# Fitting a helical minibinder to a DUF2188 domain

How do you get a helix to hold on to a surface that mixes greasy side chains, charges and exposed backbone? That is the problem posed by this site on a DUF2188 domain-containing protein from Actinomycetes, where a helix, several strands and a terminal loop meet. A binder has to cover the nonpolar parts while compensating any polar groups it takes away from water.

All structures and outcomes here are model predictions, and none comes from an experiment.

Target sequence: MTWQWRYQGNTGGGELGEVSEEFPSQSDAESWLGEEWRQLSAAGVDQVTLEENGRVEYAMPLTND

Starting binder, 88 residues: SKSSPKAYVAALKAAAEKAFGDELPKNLVEIADELEEVAEKIEELEEEEEDDEESPELKAAKKEFNKLVGKFKVMFKIIYEQLVSALQ

A model of the two together, with the target as the first chain:
Amino acid sequence: MTWQWRYQGNTGGGELGEVSEEFPSQSDAESWLGEEWRQLSAAGVDQVTLEENGRVEYAMPLTND
Amino acid sequence: SKSSPKAYVAALKAAAEKAFGDELPKNLVEIADELEEVAEKIEELEEEEEDDEESPELKAAKKEFNKLVGKFKVMFKIIYEQLVSALQ
């Protein structure tokens, strides 16, 4: 099973692609997000969508509401 | 964990209340509501089913519960860190 985050937001076409690296588990993907969310937010990402083998599991905002 | 799904959700909400006060961030409330619905579904299915095997419905409900727990925890961490950063 392959887990990844898909990014939404105005990233300005920088080095950040459309998706994260791949993870072997949901827990690994979530731990990675807990470490990387500041850099994603600084790059313009305002929502991330967790996918398992390309299927949406959930989405969550990175911006403070 | 030996605690019931409902008890686990209550513990998650209590931890969030310690961090954010009585009015939880809207995004956490929404996830907590979904967790409570799924926890109730799990308890209903466990009462109706034989102990020997879990039905596909029960397995799916437990998978959904675990997914939402993960969502709650990572959203909690991010919202908390955003709040702490704003106080600097």

The binder meets the target through its third helix, where every swap below sits. Each variant is made from the best design so far and compared with it, and only improvements carry forward.

## 1. M75R

Binder M75 rests against target strand residues M60 and P61. Swapping it for arginine is predicted to make a looser binder than the starting design. The variant cannot be placed reliably on the target, so there are no new contacts to read. A charge is probably a poor match for this nonpolar patch.

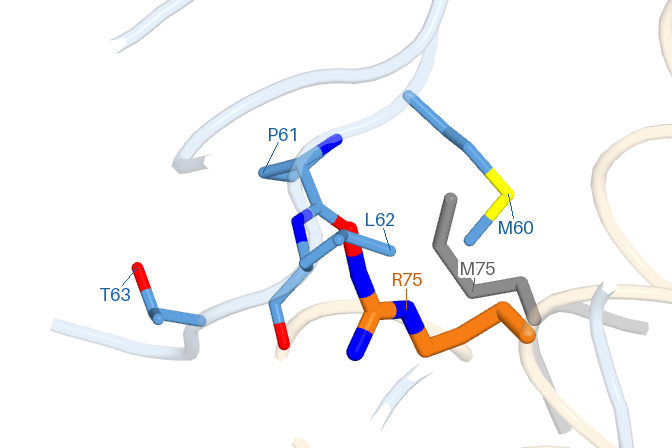
M75R, with the old side chain in gray, the new one in orange, and target M60, P61, L62 and T63 in blue. The close-ups each come from a single predicted structure, whose polar contacts are dashed; a bond that most other predictions lack is treated as absent in the text.

## 2. K77F

Binder K77 lies over G34 in the target helix. With phenylalanine here, predicted binding gets much better, and K77F carries forward.

F77 covers the same glycine. Nearby, binder E81 gains a salt bridge to target R38 and loses its hydrogen bond to target W37. Glycine leaves a flat, open spot on a helix, which a ring plausibly covers better than a flexible lysine. The new salt bridge may contribute too.

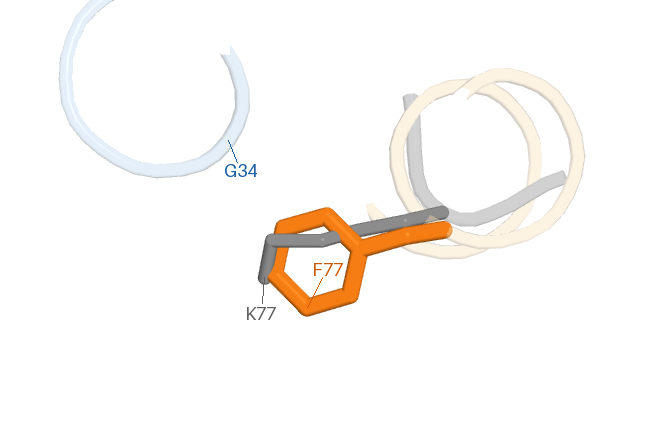
K77F beside target G34.

## 3. V74L

Binder V74 sits among target E30, L33 and M60. Given leucine instead, the binder is predicted to bind worse. L74 keeps those neighbors and also reaches target W5, so the contacts alone don't explain the loss. The longer side chain may crowd the space.

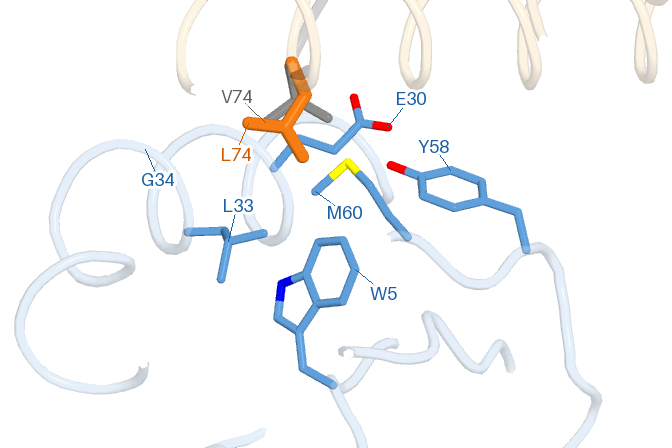
V74L among target W5, E30, L33 and M60.

## 4. Q82L

Binder Q82 leans on target W37 and hydrogen-bonds to target N64 and the backbone of L62. The Q82L variant is one to drop, with far worse predicted binding. Leucine still touches W37 and N64, but the hydrogen bonds are gone, which suggests that the glutamine amide helps secure the target's loop.

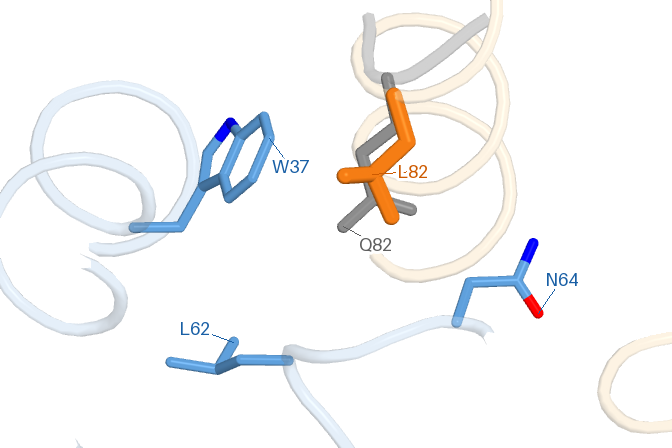
Q82L with target W37, L62 and N64.

## 5. I78W

Binder I78 nestles against L33 and W37 on the target helix. If it becomes tryptophan, the complex is expected to form far less readily. No trustworthy bound arrangement emerges. The indole is probably too bulky for a position where the two helices come close together.

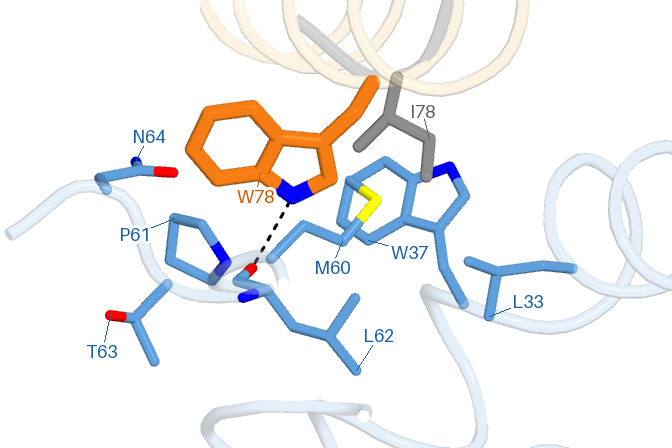
I78W with target L33, W37 and the stretch from M60 to N64.

## 6. Q82W

Binder Q82 combines contact with target W37 and hydrogen bonds to the target's loop. A tryptophan here is predicted to make the binder looser than the best design so far.

The ring touches target W37, T63 and N64, and binder E81 gains a backbone hydrogen bond with target R38. The loop hydrogen bonds disappear again, though the added contact may explain why this costs less than leucine.

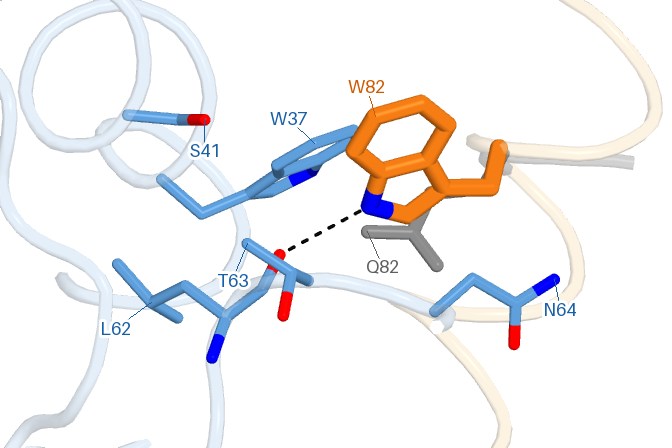
Q82W near target W37, L62, T63 and N64.

## 7. I78L

This swap puts an isomer in place of binder I78, the residue against target L33 and W37. Predicted binding gets much worse, and the binder's position becomes uncertain. Leucine has about the same size and greasiness as isoleucine, so shape is the likely issue: its branch sits one carbon farther from the backbone.

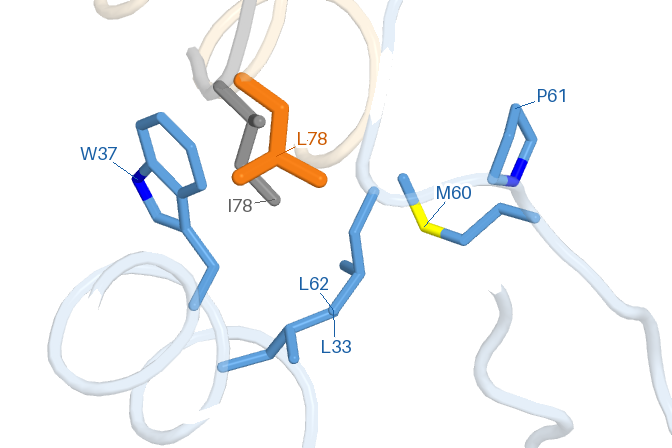
I78L with target L33, W37, M60, P61 and L62.

## 8. E81V

Binder E81 lies along target W37 and forms a salt bridge with target R38. Given valine here, the binder is expected to bind far worse. V81 still touches W37 but has no charge to offer the arginine. The lost pairing is the probable cause, perhaps compounded by valine's lower preference for helices.

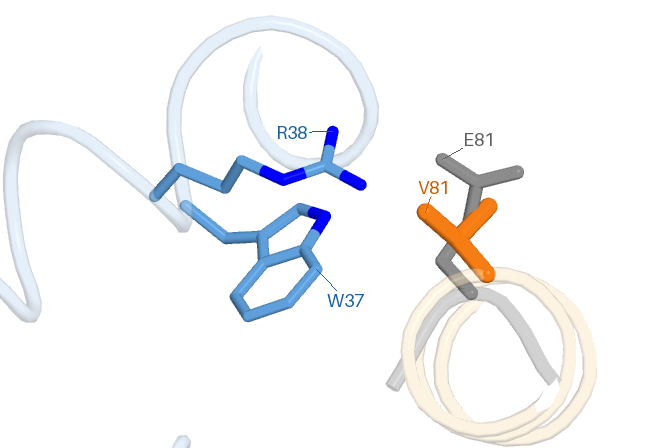
E81V beside target W37 and R38.

## 9. K63I

Binder K63 sits near another positive charge, target R55. The K63I variant is predicted to bind worse, so it is dropped. Isoleucine makes no consistent contact with the target. Removing a like-charge pair might have been expected to help, and these contacts don't explain why it fails to.

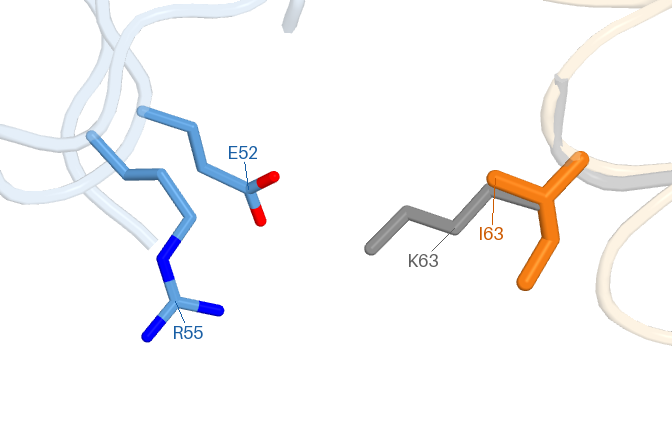
K63I with target E52 and R55.

## 10. E81D

Binder E81, the partner of target W37 and R38, keeps its charge here but loses a methylene. With this swap, the complex is expected to form less readily.

D81 retains the salt bridge and the W37 contact, and adds a hydrogen bond to W37 and a backbone hydrogen bond with R38. Nothing there accounts for the loss, though the shorter reach may strain the geometry. The milder penalty compared with valine fits a role for the charge.

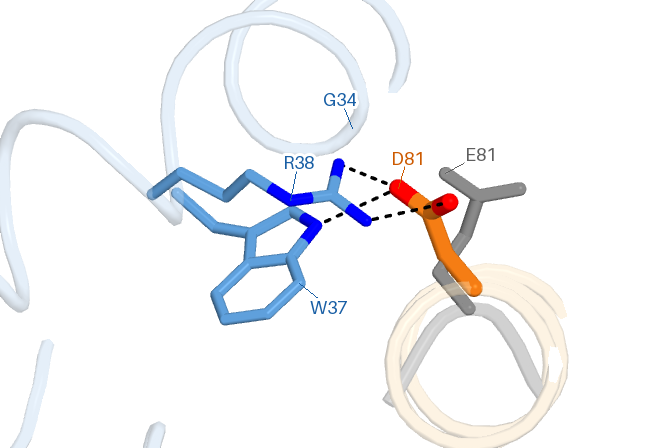
E81D with target G34, W37 and R38.

## 11. I78V

Valine trims a carbon from binder I78, where it meets target L33 and W37. That is predicted to make for a looser binder. V78 touches target W37 and M60 but no longer reaches L33. Because valine branches at the same point as isoleucine, it may preserve the fit better than leucine while leaving some space unfilled.

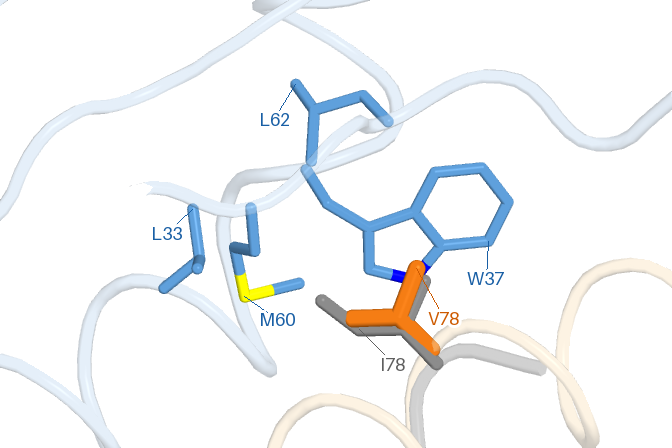
I78V among target L33, W37, M60 and L62.

## 12. M75L

Binder M75 spans target M60 and P61. When it becomes leucine, modelled binding gets much worse. L75 holds on to M60 alone. Since both arginine and leucine fall short, the patch seems to suit a side chain that is at once uncharged, slender and flexible.

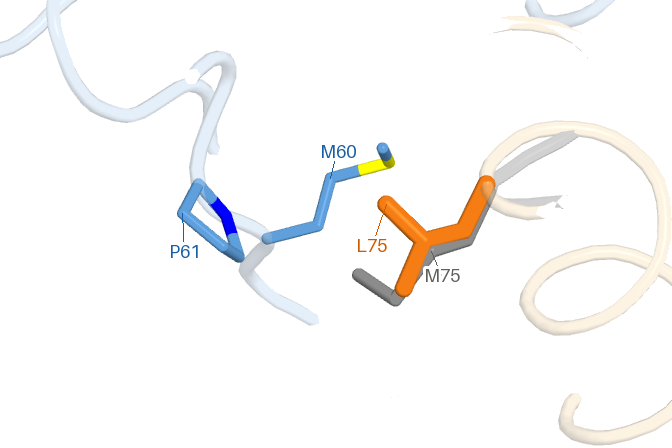
M75L next to target M60 and P61.

## 13. I78Y

Tyrosine brings a ring and a hydroxyl to binder position 78, where isoleucine contacts target L33 and W37. Given this swap, the binder is predicted to bind far worse. As with tryptophan, no dependable complex emerges, suggesting that this spot has little room for an aromatic ring.

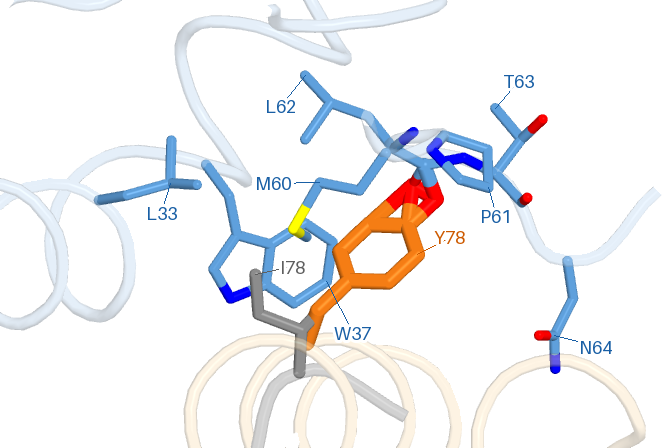
I78Y with target L33, W37 and residues M60 through N64.

## 14. K67L

Binder K67 runs along target E57 and Y58, hydrogen-bonds to the E57 backbone, and has a backbone hydrogen bond with target Q26. The K67L variant is a keeper: it is predicted to bind better, and the swap joins K77F.

L67 keeps the Q26 bond and still touches E57. It gives up the E57 hydrogen bond but reaches target W3, while binder K63 gains a salt bridge to E57. Nonpolar contact with the tryptophan and the new charge pair probably outweigh what is lost.

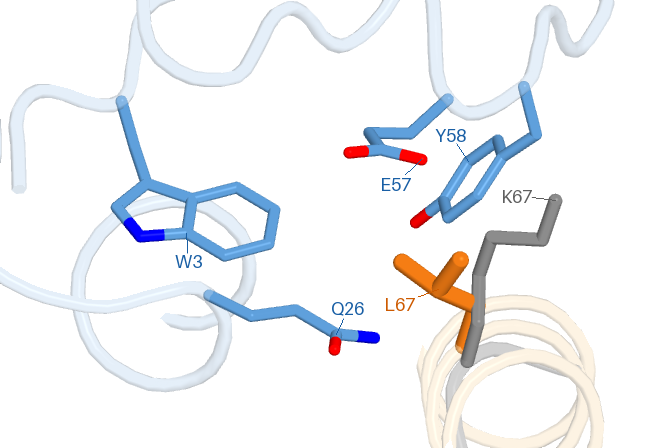
K67L among target W3, Q26, E57 and Y58.

## 15. Q82E

Binder Q82 touches target W37 and bonds to target N64 and the L62 backbone. If its amide becomes a carboxylate, the complex is predicted to form less readily.

E82 retains only the W37 contact, although binder E81 adds a backbone hydrogen bond with target R38. Charged glutamate has glutamine's shape but cannot donate a hydrogen bond. Like leucine and tryptophan, it loses the bonds to the loop, pointing to a shared cause.

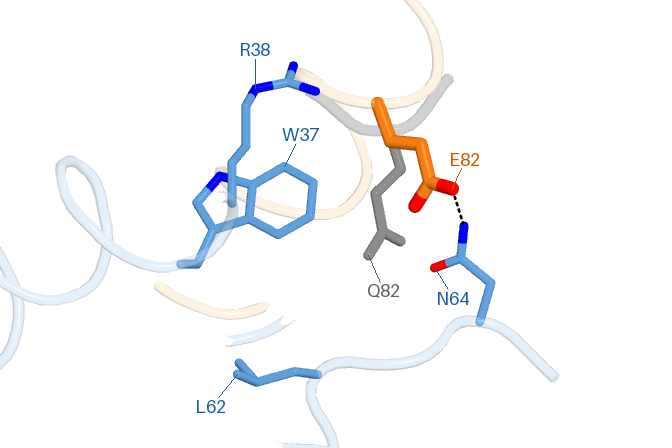
Q82E with target W37, R38, L62 and N64.

## 16. I79F

Binder I79 touches N64 in the target's terminal loop. Phenylalanine here is expected to make a tighter binder, and the swap is kept alongside K77F and K67L.

F79 covers target T63 as well as N64. Binder loop residue P25 now meets N64, binder Q82 bonds to the N64 backbone, and binder E81 trades its nonpolar contact with target W37 for a hydrogen bond. Meanwhile, binder V74 loses target M60, and binder M75 loses target P61. The interface appears to resettle, with a better hold on the target's loop plausibly paying for those losses.

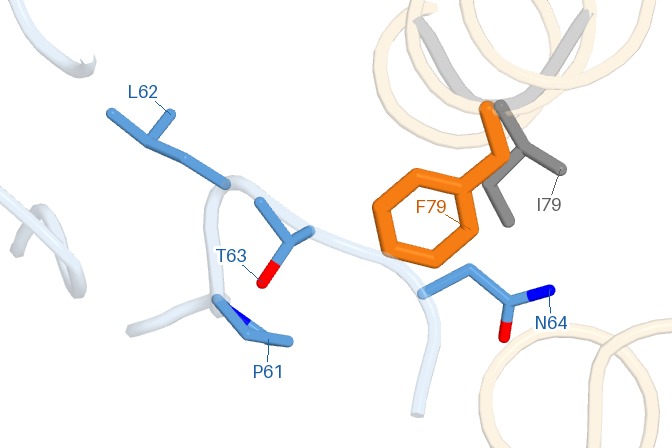
I79F beside target P61, L62, T63 and N64.

## 17. L67H

In the best design so far, binder L67 contacts target W3, E57 and Y58 and has a backbone hydrogen bond with target Q26. The L67H variant is one to discard, as it is expected to bind far worse.

H67 touches Q26, keeps that backbone bond and hydrogen-bonds to E57, but leaves both aromatic residues. The salt bridges from binder K63 to target E52 and from binder E81 to target R38 also vanish. As with lysine, a polar bond here seems worth less than leucine's nonpolar fit.

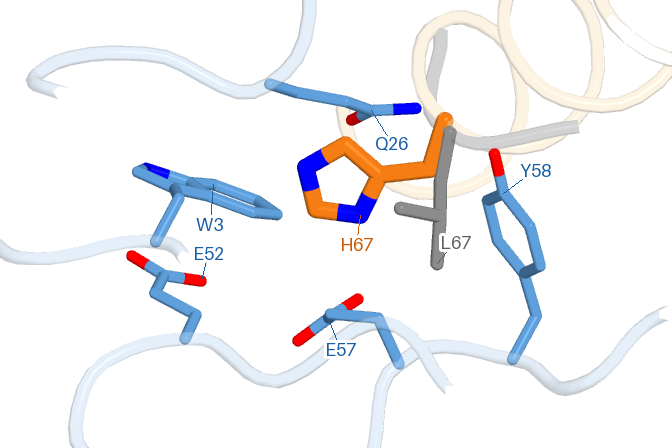
L67H with target W3, Q26, E52, E57 and Y58.

## 18. V74T

Binder V74 now sits against target E30 and L33. Given threonine, the binder is predicted to bind about the same, so valine stays. T74 touches target E30 and M60. Threonine nearly matches valine in shape, so, taken with V74L, this suggests that compactness matters more here than being strictly nonpolar.

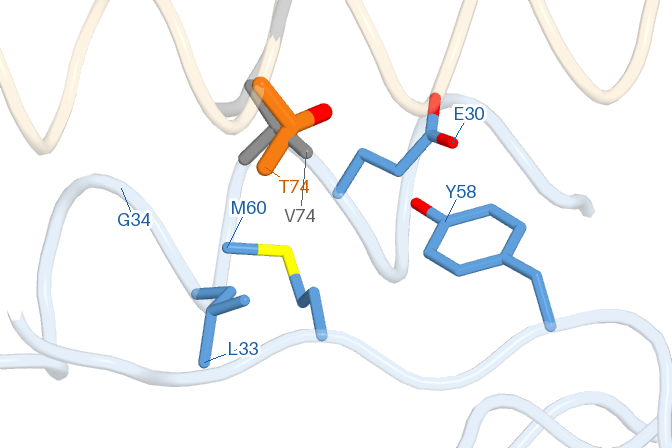
V74T among target E30, L33, G34, Y58 and M60.

## The resulting design

The best design overall carries K67L, K77F and I79F. It is predicted to bind far better than the starting design, and its interface is modelled with confidence.

Final sequence: SKSSPKAYVAALKAAAEKAFGDELPKNLVEIADELEEVAEKIEELEEEEEDDEESPELKAAKKEFNLLVGKFKVMFFIFYEQLVSALQ

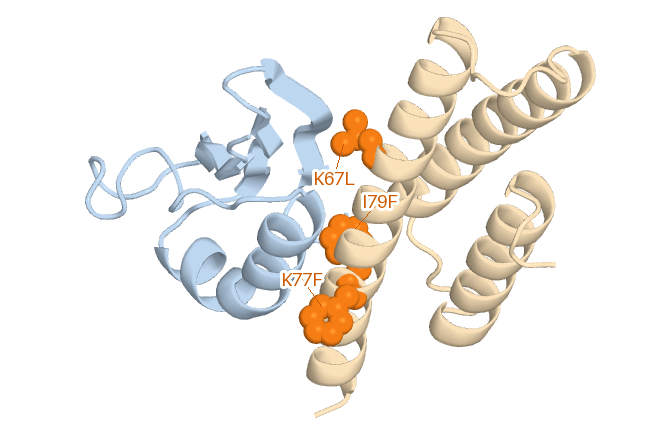
The final complex, with the target in pale blue, the binder in pale orange, and the side chains changed by K67L, K77F and I79F as orange spheres.

## What this target wants from a binder

At the center of the interface, the predictions favor a close match of shape. That means isoleucine at binder position 78 against target L33 and W37, methionine at 75 against target M60, and a compact valine or threonine at 74. Avoid aromatic rings or valine at 78, arginine at 75, and leucine at any of the three.

Around that center, they favor hydrophobic cover: leucine at binder position 67 by target W3 and Y58, phenylalanine at 77 over target G34, and phenylalanine at 79 along target T63 and N64. Lysine does less well at 67 and 77, as does histidine at 67.

They also favor keeping particular polar residues. Binder position 81 does best with glutamate's charge and length opposite target R38, and position 82 with a glutamine that can hydrogen-bond to the target's loop backbone. Lysine at binder position 63, which pairs with target E52 in the final model, is worth retaining too. Avoid trading these for hydrophobic side chains, since every such swap tried weakens predicted binding.